The starting design is an 83-residue minibinder that rests its first two helices against a DUF2750 domain-containing protein from a Porticoccaceae bacterium. All structures and binding changes here are computational predictions, not observations.

Target: MVPSEFIERILDQGYLWGLADSEMQHALVESLKYNETYVMPFWSKESGLAKICTDDWQDYKPVKITFDSFLDDWLVGMHNDLLLIGLDWDTDLSGEEYEPLDILEYIEGYMNGVSVE

Starting design: MSEEDLTPEEREERRREFERRQIKKNAVLSRIKGLMAKYAKTEAQKARVVNSFLSLLRSGDYSDELLDELTDRKIERWKKKLG

The two are predicted to dock like this:
């Protein structure tokens, strides 16, 4: 899964999706790369997310997040919480892990006509 | 927020502050591994535990001794909740 497709979609539509419980605490998954580190996944599409919200995750639901709040609040907040971010993960909650500020820099570069991997 | 507006001294201070926060968070998360291994039956329960401790860390800049005490209290509450 490539971040450019994710970025293009959320920029075009103006929002993205997370998974949160009734207390609005978002899903976290233990990092495969680093000890004592957690990853918060987000998605560009709502389709398929209901499959995740079953069994162990049944108390979670897709929640819409505006692109502006993702850019201005979420990425910086996650950096401050020492979290990694997942983008368009599979329905088994697996995928690539990124630093939130690297994603922020990528988005800002993309919006200025510069692509950064 | 742009890093280029900071003096070299300010950049170094920010780096040191971030490192201190990282050390505290890693110590807390290391301490809750046993709690989660013994009592959390699902990844979702682990996520709730982690979110709870991230909230604790966000609520204040506690001394190491106070943070240890608050962490111990929250671990005991989670043991009851998950057990």
């Amino acid at each position: 899964m490539v971040p450019s497709e994710f970025i293009e979609r959320i920029l075009d539509q103006g929002y993205l999706w997370g998974l949160a419980d009734s207390e609005m605490q978002h899903a976290l998954v233990e990092s495969l790369k680093y000890n004592e580190t957690y990853v918060m996944p987000f998605w560009s599409k709502e389709s398929g997310l209901a499959k995740i919200c079953t069994d162990d995750w049944q108390d979670y639901k897709p929640v819409k997040i505006t692109f502006d709040s993702f850019l201005d609040d979420w990425l910086v907040g996650m950096h401050n919480d020492l979290l990694l971010i997942g983008l368009d993960w599979d329905t088994d909650l697996s995928g690539e892990e990124y630093e939130p500020l690297d994603i922020l820099e990528y988005i800002e570069g993309y919006m200025n006509g510069v692509s950064v991997e | 927020m742009s890093e280029e507006d900071l003096t070299p001294e300010e950049r170094e201070e920010r780096r040191r502050e971030f490192e201190r926060r990282q050390i505290k968070k890693n110590a807390v998360l290391s301490r809750i591994k046993g709690l989660m291994a013994k009592y959390a039956k699902t990844e979702a329960q682990k996520a709730r535990v982690v979110n709870s401790f991230l909230s604790l860390l966000r609520s204040g800049d506690y001394s190491d001794e106070l943070l240890d005490e608050l962490t111990d209290r929250k671990i005991e509450r989670w043991k009851k909740k998950l057990g």

On binder helix 1, Phe18, Gln22 and Lys25 gather around target Leu82. Helix 2 lays Ala44, Ala47, Val50 and Leu54 across a hydrophobic surface formed by target Trp57, Leu28, Tyr38 and Leu83. Salt bridges flank that surface, from Arg48 to target Asp21 and Asp59 and from Arg58 to target Asp81. Residues are the binder's unless labelled as the target's, and each variant is compared with the working design, the best so far.

The predicted effect of Ala47Leu+Val50Ile is much weaker binding. Ala47 originally fits against target Leu28 and Trp57, and Val50 against target Leu28 and Tyr38. The variant has no reliable pose, perhaps because this patch lacks room for larger side chains.

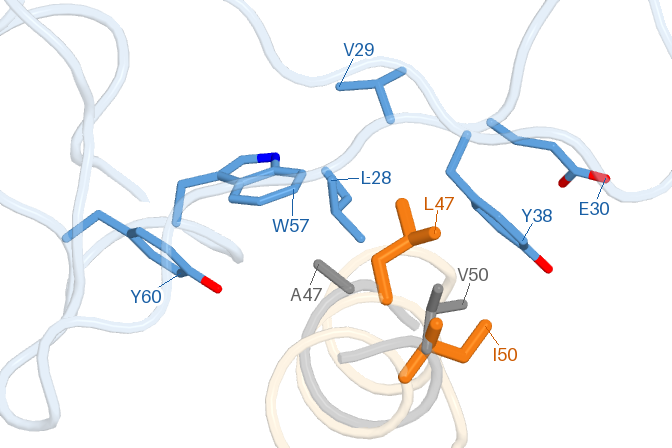
Ala47Leu+Val50Ile, with old side chains gray, new ones orange, and target residues including Leu28, Tyr38 and Trp57 blue. Each close-up shows one of several predicted models, with close polar atoms joined by dashes; the description keeps to bonds found in a majority of the models.

With Met36Arg+Ala44Val+Arg48Phe+Arg58Lys, predicted association deteriorates sharply, leaving no dependable pose. Phenylalanine cannot replace Arg48's salt bridges, and valine may crowd target Trp57, but neither effect is isolated.

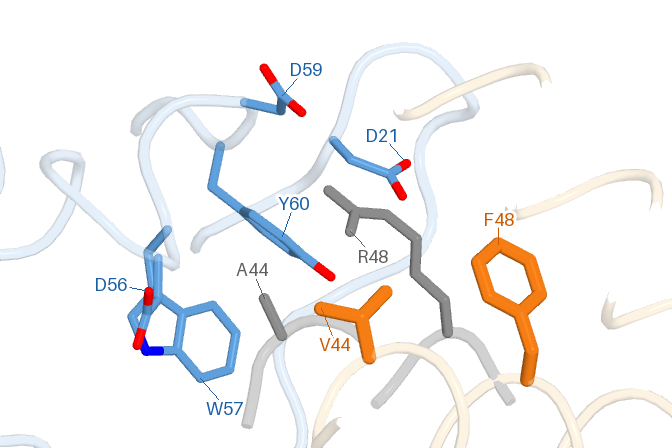
Arg48Phe+Ala44Val laid onto the earlier pose, near target Asp21, Trp57 and Asp59.

The Arg21Gly+Lys33Pro+Leu54Ile+Arg58Glu variant is predicted to bind far more weakly. It docks differently, losing the contacts of Lys33 with target Glu36 and Leu54 with target Leu83. Glycine and proline may destabilize helix 1, while Glu58 would repel target Asp81 in the old pose.

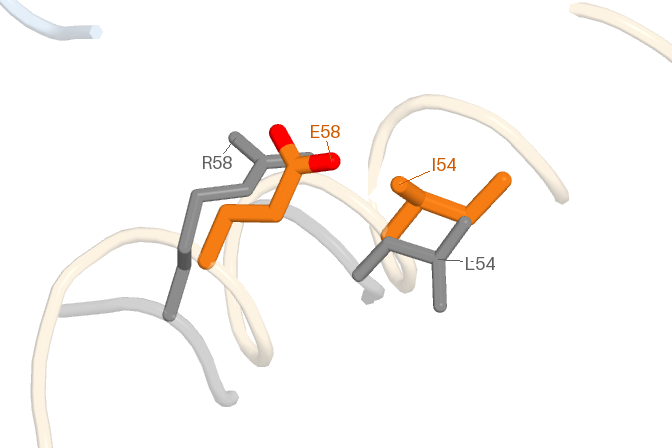
Leu54Ile+Arg58Glu with the old binder laid onto the new pose and no target residue close enough to draw.

As for Phe18Trp+Arg21Glu, modelled binding suffers badly and the pose becomes uncertain. Phe18 normally leans on target His79 and Leu82, while Arg21 only grazes that region. The larger indole may fit poorly, or the new negative charge may be unwelcome on this acidic target.

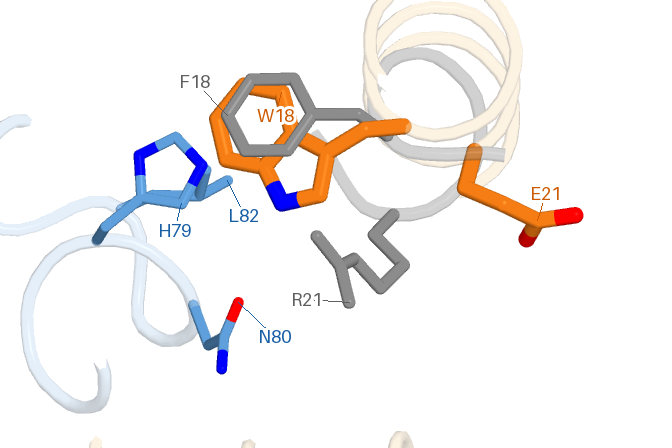
Phe18Trp+Arg21Glu on the earlier pose, beside target His79, Asn80 and Leu82.

Leu29Glu+Lys33Met is expected to weaken binding greatly, and no clear pose emerges. Lys33 starts out against target Glu36, with Leu29 just within reach. Removing a positive charge and adding a negative one beside that carboxylate is plausibly unfavorable.

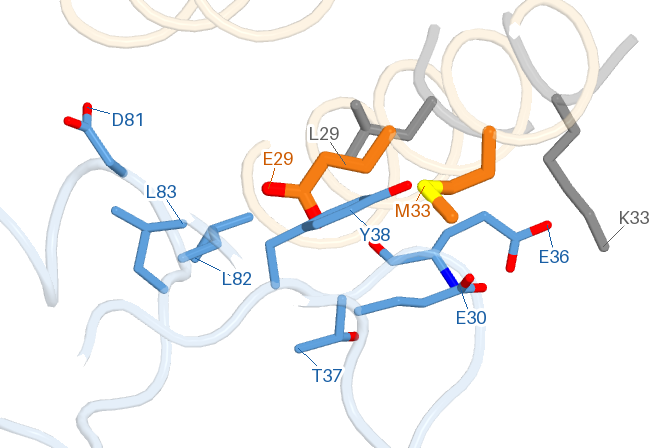
Leu29Glu+Lys33Met on the earlier pose, near target Glu36 and Tyr38.

With Asn26Asp+Arg48Lys+Asn51Ser+Arg58Tyr, computed association falls steeply and the binder cannot be placed reliably. Tyrosine gives up the salt bridge to target Asp81, and Asp26 brings an acid near target Glu36. Serine also shortens Asn51, which hydrogen-bonds to the backbone of target His26, so several causes are possible.

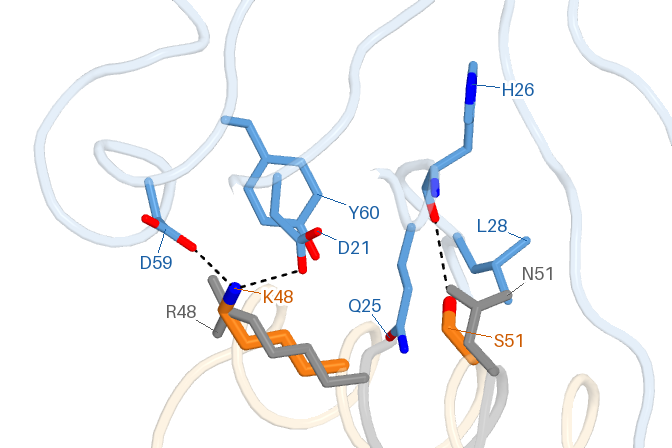
Arg48Lys+Asn51Ser near target Asp21, His26 and Asp59.

The Glu43Tyr+Leu54Phe variant is a far weaker predicted binder, with no settled pose. Glu43 originally lies against target Trp57 and Leu54 against target Leu83. Aromatic rings can suit such neighbors, so the trouble may be their size or shape.

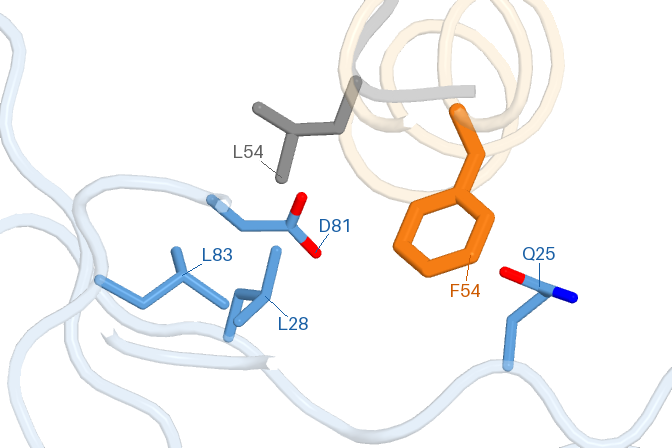
Leu54Phe on the earlier pose, near target Leu28 and Leu83.

For Ser30Asp+Arg48Val, predicted binding suffers heavily and the pose is unresolved. Electrostatics offers a reason for either mutation: Asp30 would face target Glu36, and valine leaves target Asp21 and Asp59 without their positive partner.

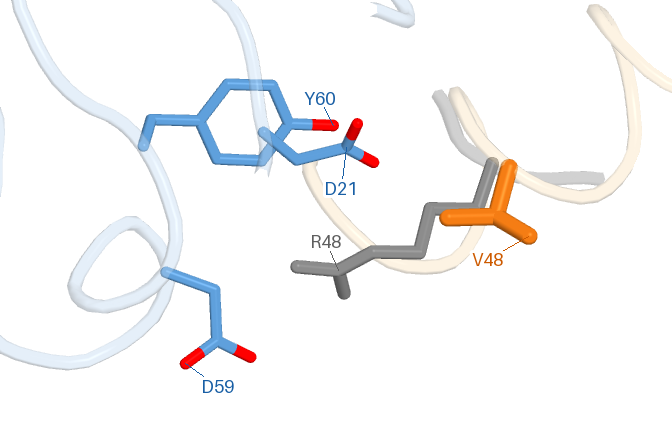
Arg48Val beside target Asp21, Asp59 and Tyr60.

The predicted effect of Gln22Arg+Arg48Lys is stronger binding. Arg22 rests on target Leu82 as glutamine did, and Lys48 keeps the salt bridges to target Asp21 and Asp59. These unchanged partners do not explain the gain, though extra positive charge may help. This becomes the working design, and both mutations carry forward.

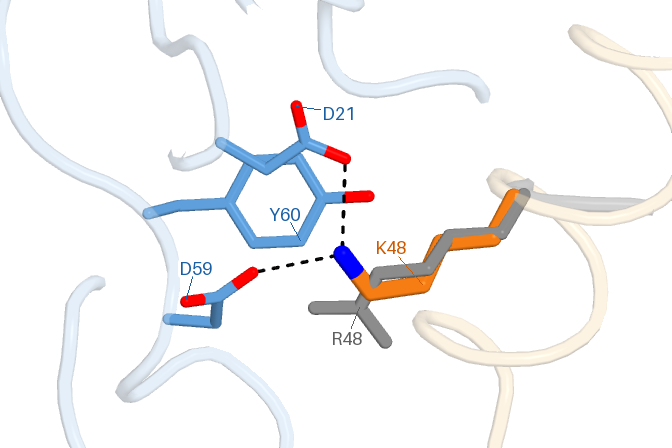
Arg48Lys beside target Asp21, Asp59 and Tyr60.

With Phe18Lys+Asn26Asp+Lys48Ala+Leu54Phe, modelled association deteriorates severely. The ring against target His79 and Leu82 is gone, as is the charge serving target Asp21 and Asp59, while bulk is added beside target Leu83. There is no trustworthy pose, and these costs cannot be separated.

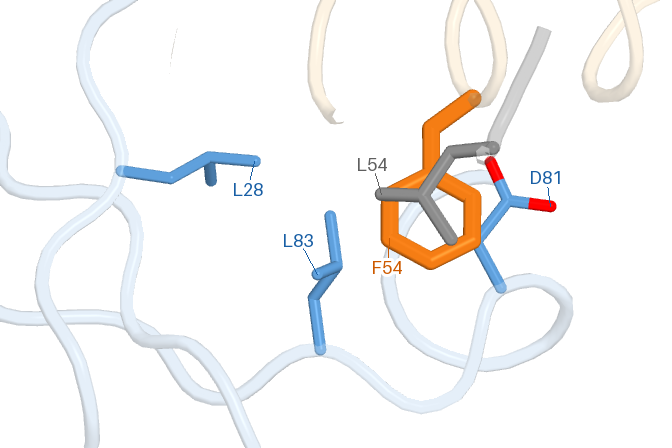
Leu54Phe near target Leu28, Asp81 and Leu83.

The Leu29Asn+Lys48Ile variant is computed to bind much more weakly, in no definite orientation. Leu29 only brushes target Glu36, so the likelier problem is replacing Lys48's salt bridges with a hydrocarbon side chain.

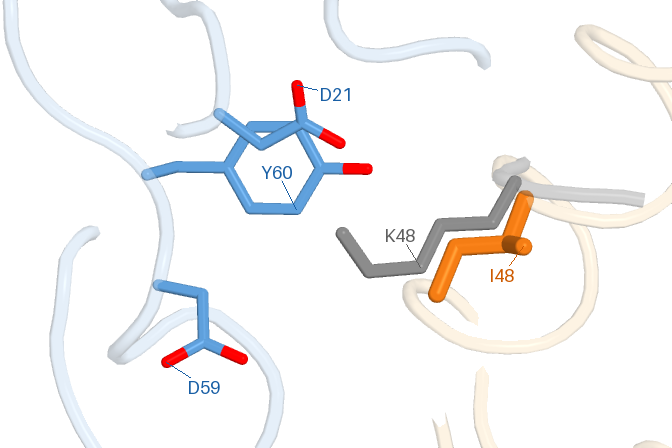
Lys48Ile beside target Asp21, Asp59 and Tyr60.

As for Arg21Ser+Leu29Lys+Glu43Tyr+Arg58Glu, predicted binding suffers greatly and no convincing pose remains. In the working design Glu43 sits near target Glu30, so tyrosine could relieve some repulsion. Glu58, however, would turn the attraction to target Asp81 into a new repulsion.

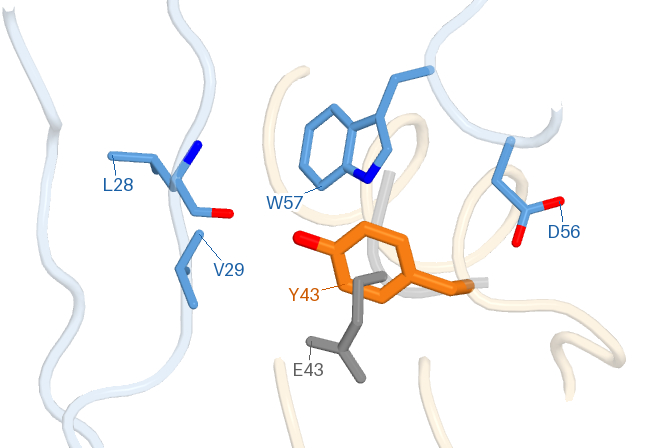
Glu43Tyr on the earlier pose, near target Asp56 and Trp57.

Lys25Ala+Lys48Ile is expected to make binding much weaker. Where Lys25 lay against target Asp81 and Leu82, alanine hardly reaches the leucine, and Ile48 only skims target Asp21 and Tyr60. The binder shifts and picks up contacts elsewhere, including a salt bridge from Arg11 to target Glu105, which apparently do not compensate.

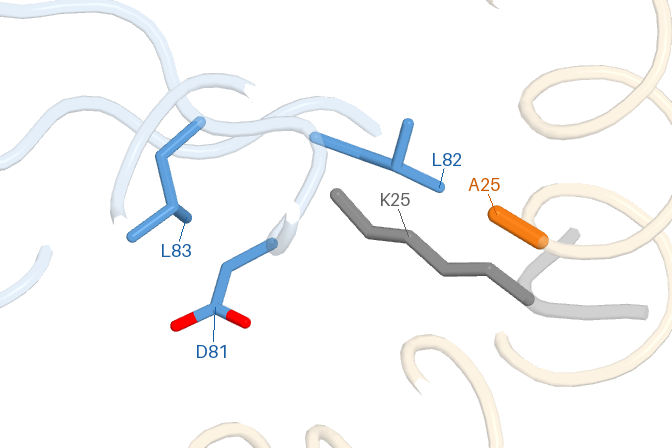
Lys25Ala near target Asp81, Leu82 and Leu83.

With Arg21Asn+Asn51Lys, computed association drops sharply and the placement is uncertain. Arg21 has little contact to lose, whereas Asn51 nestles against target Gln25 and Leu28. A long, charged lysine may not fit there.

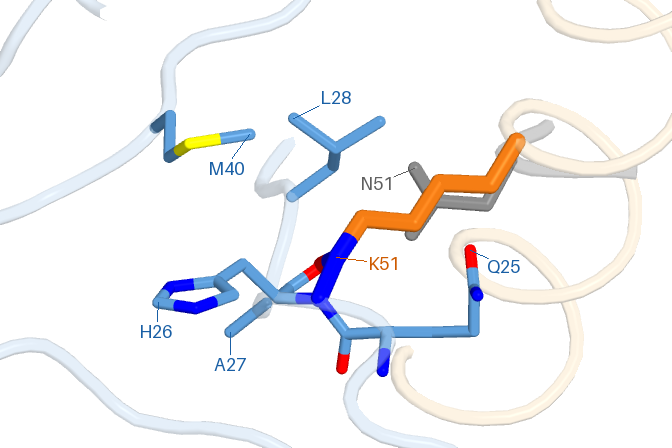
Asn51Lys near target Gln25, His26 and Leu28.

The Lys33Arg+Ala44Val+Ala47Leu+Leu54Arg variant is predicted to bind far more weakly than the working design, with no reliable pose. Both alanines against target Trp57 give way to larger residues, and a charge replaces the leucine on target Leu83. Crowding and lost hydrophobic contact are both plausible.

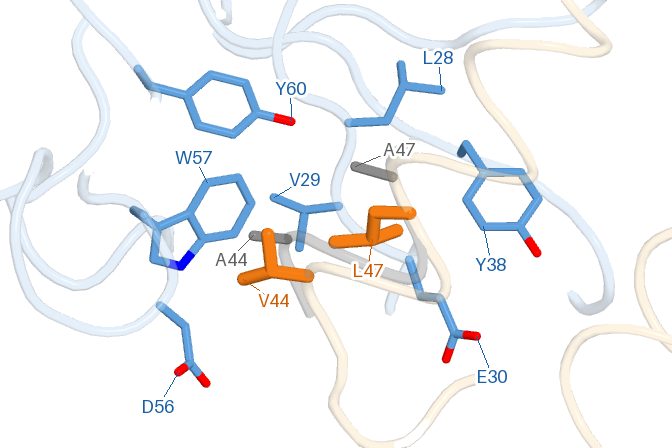
Ala47Leu+Ala44Val near target Leu28, Tyr38 and Trp57.

For Glu43Lys+Asn51Ala, predicted binding is about unchanged, and the variant is not kept. Ala51 retains contact with target Gln25 but loses the hydrogen bond to target His26. Lys43 removes the like-charge pairing with target Glu30, while Ala44 and Lys48 gain contacts with target Asp56 and Tyr60, respectively. Either the hydrogen bond matters little or these changes offset its loss.

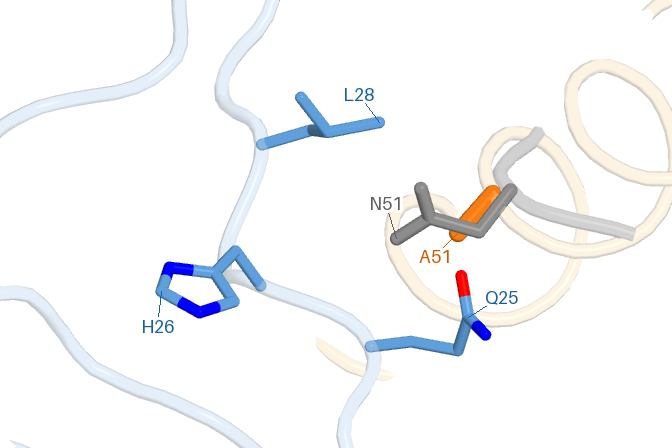
Asn51Ala near target Gln25, His26 and Leu28.

The predicted effect of Ser30Ala+Lys48Glu is weaker binding. Position 30 grazes target Glu36 both before and after. Glu48 forfeits the salt bridges and sits close to the like-charged target Asp21, which probably accounts for the decline.

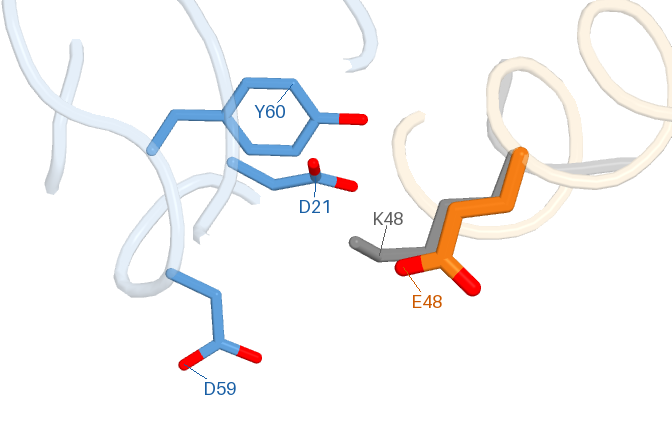
Lys48Glu beside target Asp21, Asp59 and Tyr60.

With Lys25Arg+Arg58Phe, predicted association deteriorates. Arg25 hydrogen-bonds to the backbone of target Glu36 and Leu82, and Leu29 now reaches target Tyr38. Phe58 lies against target Asp81 and Leu82 but cannot form a salt bridge, a loss that may outweigh the added contacts.

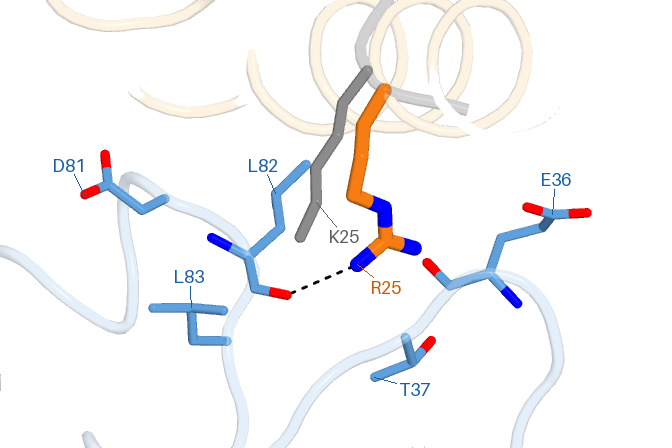
Lys25Arg near target Glu36, Asp81 and Leu82.

The Ser2Ala+Lys24Arg+Leu29Phe+Ser30Lys variant is a stronger predicted binder and becomes the working design. Where leucine only brushed target Glu36, Phe29 lies against both it and target Tyr38, and Lys25 gains a hydrogen bond to the backbone of target Glu36. Lys30 adds a complementary charge near that glutamate with little direct contact, and positions 2 and 24 have no steady target partner. Phe29 is the most visible change, but no variant isolates it.

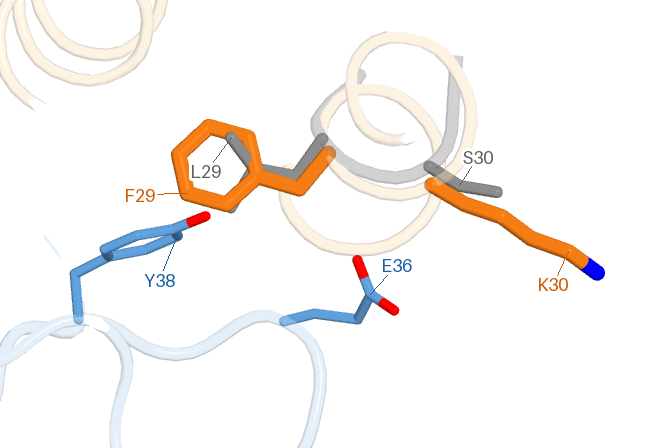
Leu29Phe+Ser30Lys beside target Glu36 and Tyr38.

The best design overall therefore carries Ser2Ala+Gln22Arg+Lys24Arg+Leu29Phe+Ser30Lys+Arg48Lys. It is predicted to bind far better than the start, with a confidently modelled interface.

Final design: MAEEDLTPEEREERRREFERRRIRKNAVFKRIKGLMAKYAKTEAQKAKVVNSFLSLLRSGDYSDELLDELTDRKIERWKKKLG

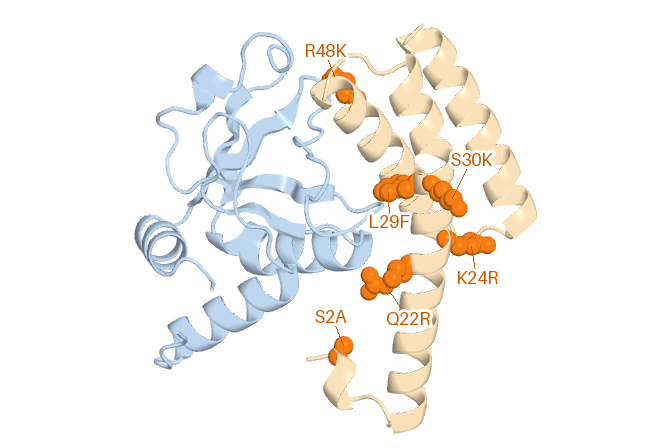
The whole final complex, with the target pale blue, the binder pale orange, and side chains that differ from the start as orange spheres.

The predictions favor a close-fitting hydrophobic center bordered by positive charge. On helix 2, that means small residues at 44 and 47 against target Trp57, Val50 against target Leu28 and Tyr38, and Leu54 on target Leu83. Position 48 wants a cation for target Asp21 and Asp59, and position 58 an arginine for target Asp81. Asn51 fits, although alanine is tolerated alongside Glu43Lys. On helix 1, the favored arrangement puts Phe18, Arg22 and Lys25 around target Leu82, Phe29 against target Tyr38, and Lys33 in a salt bridge with target Glu36.

Because the mutations all come in combinations, the warnings are inferences. The predictions argue against extra bulk in the center of helix 2, helix-breaking residues in helix 1, new acids near target Glu36 and, most consistently, losing the positive charge at 48 or 58.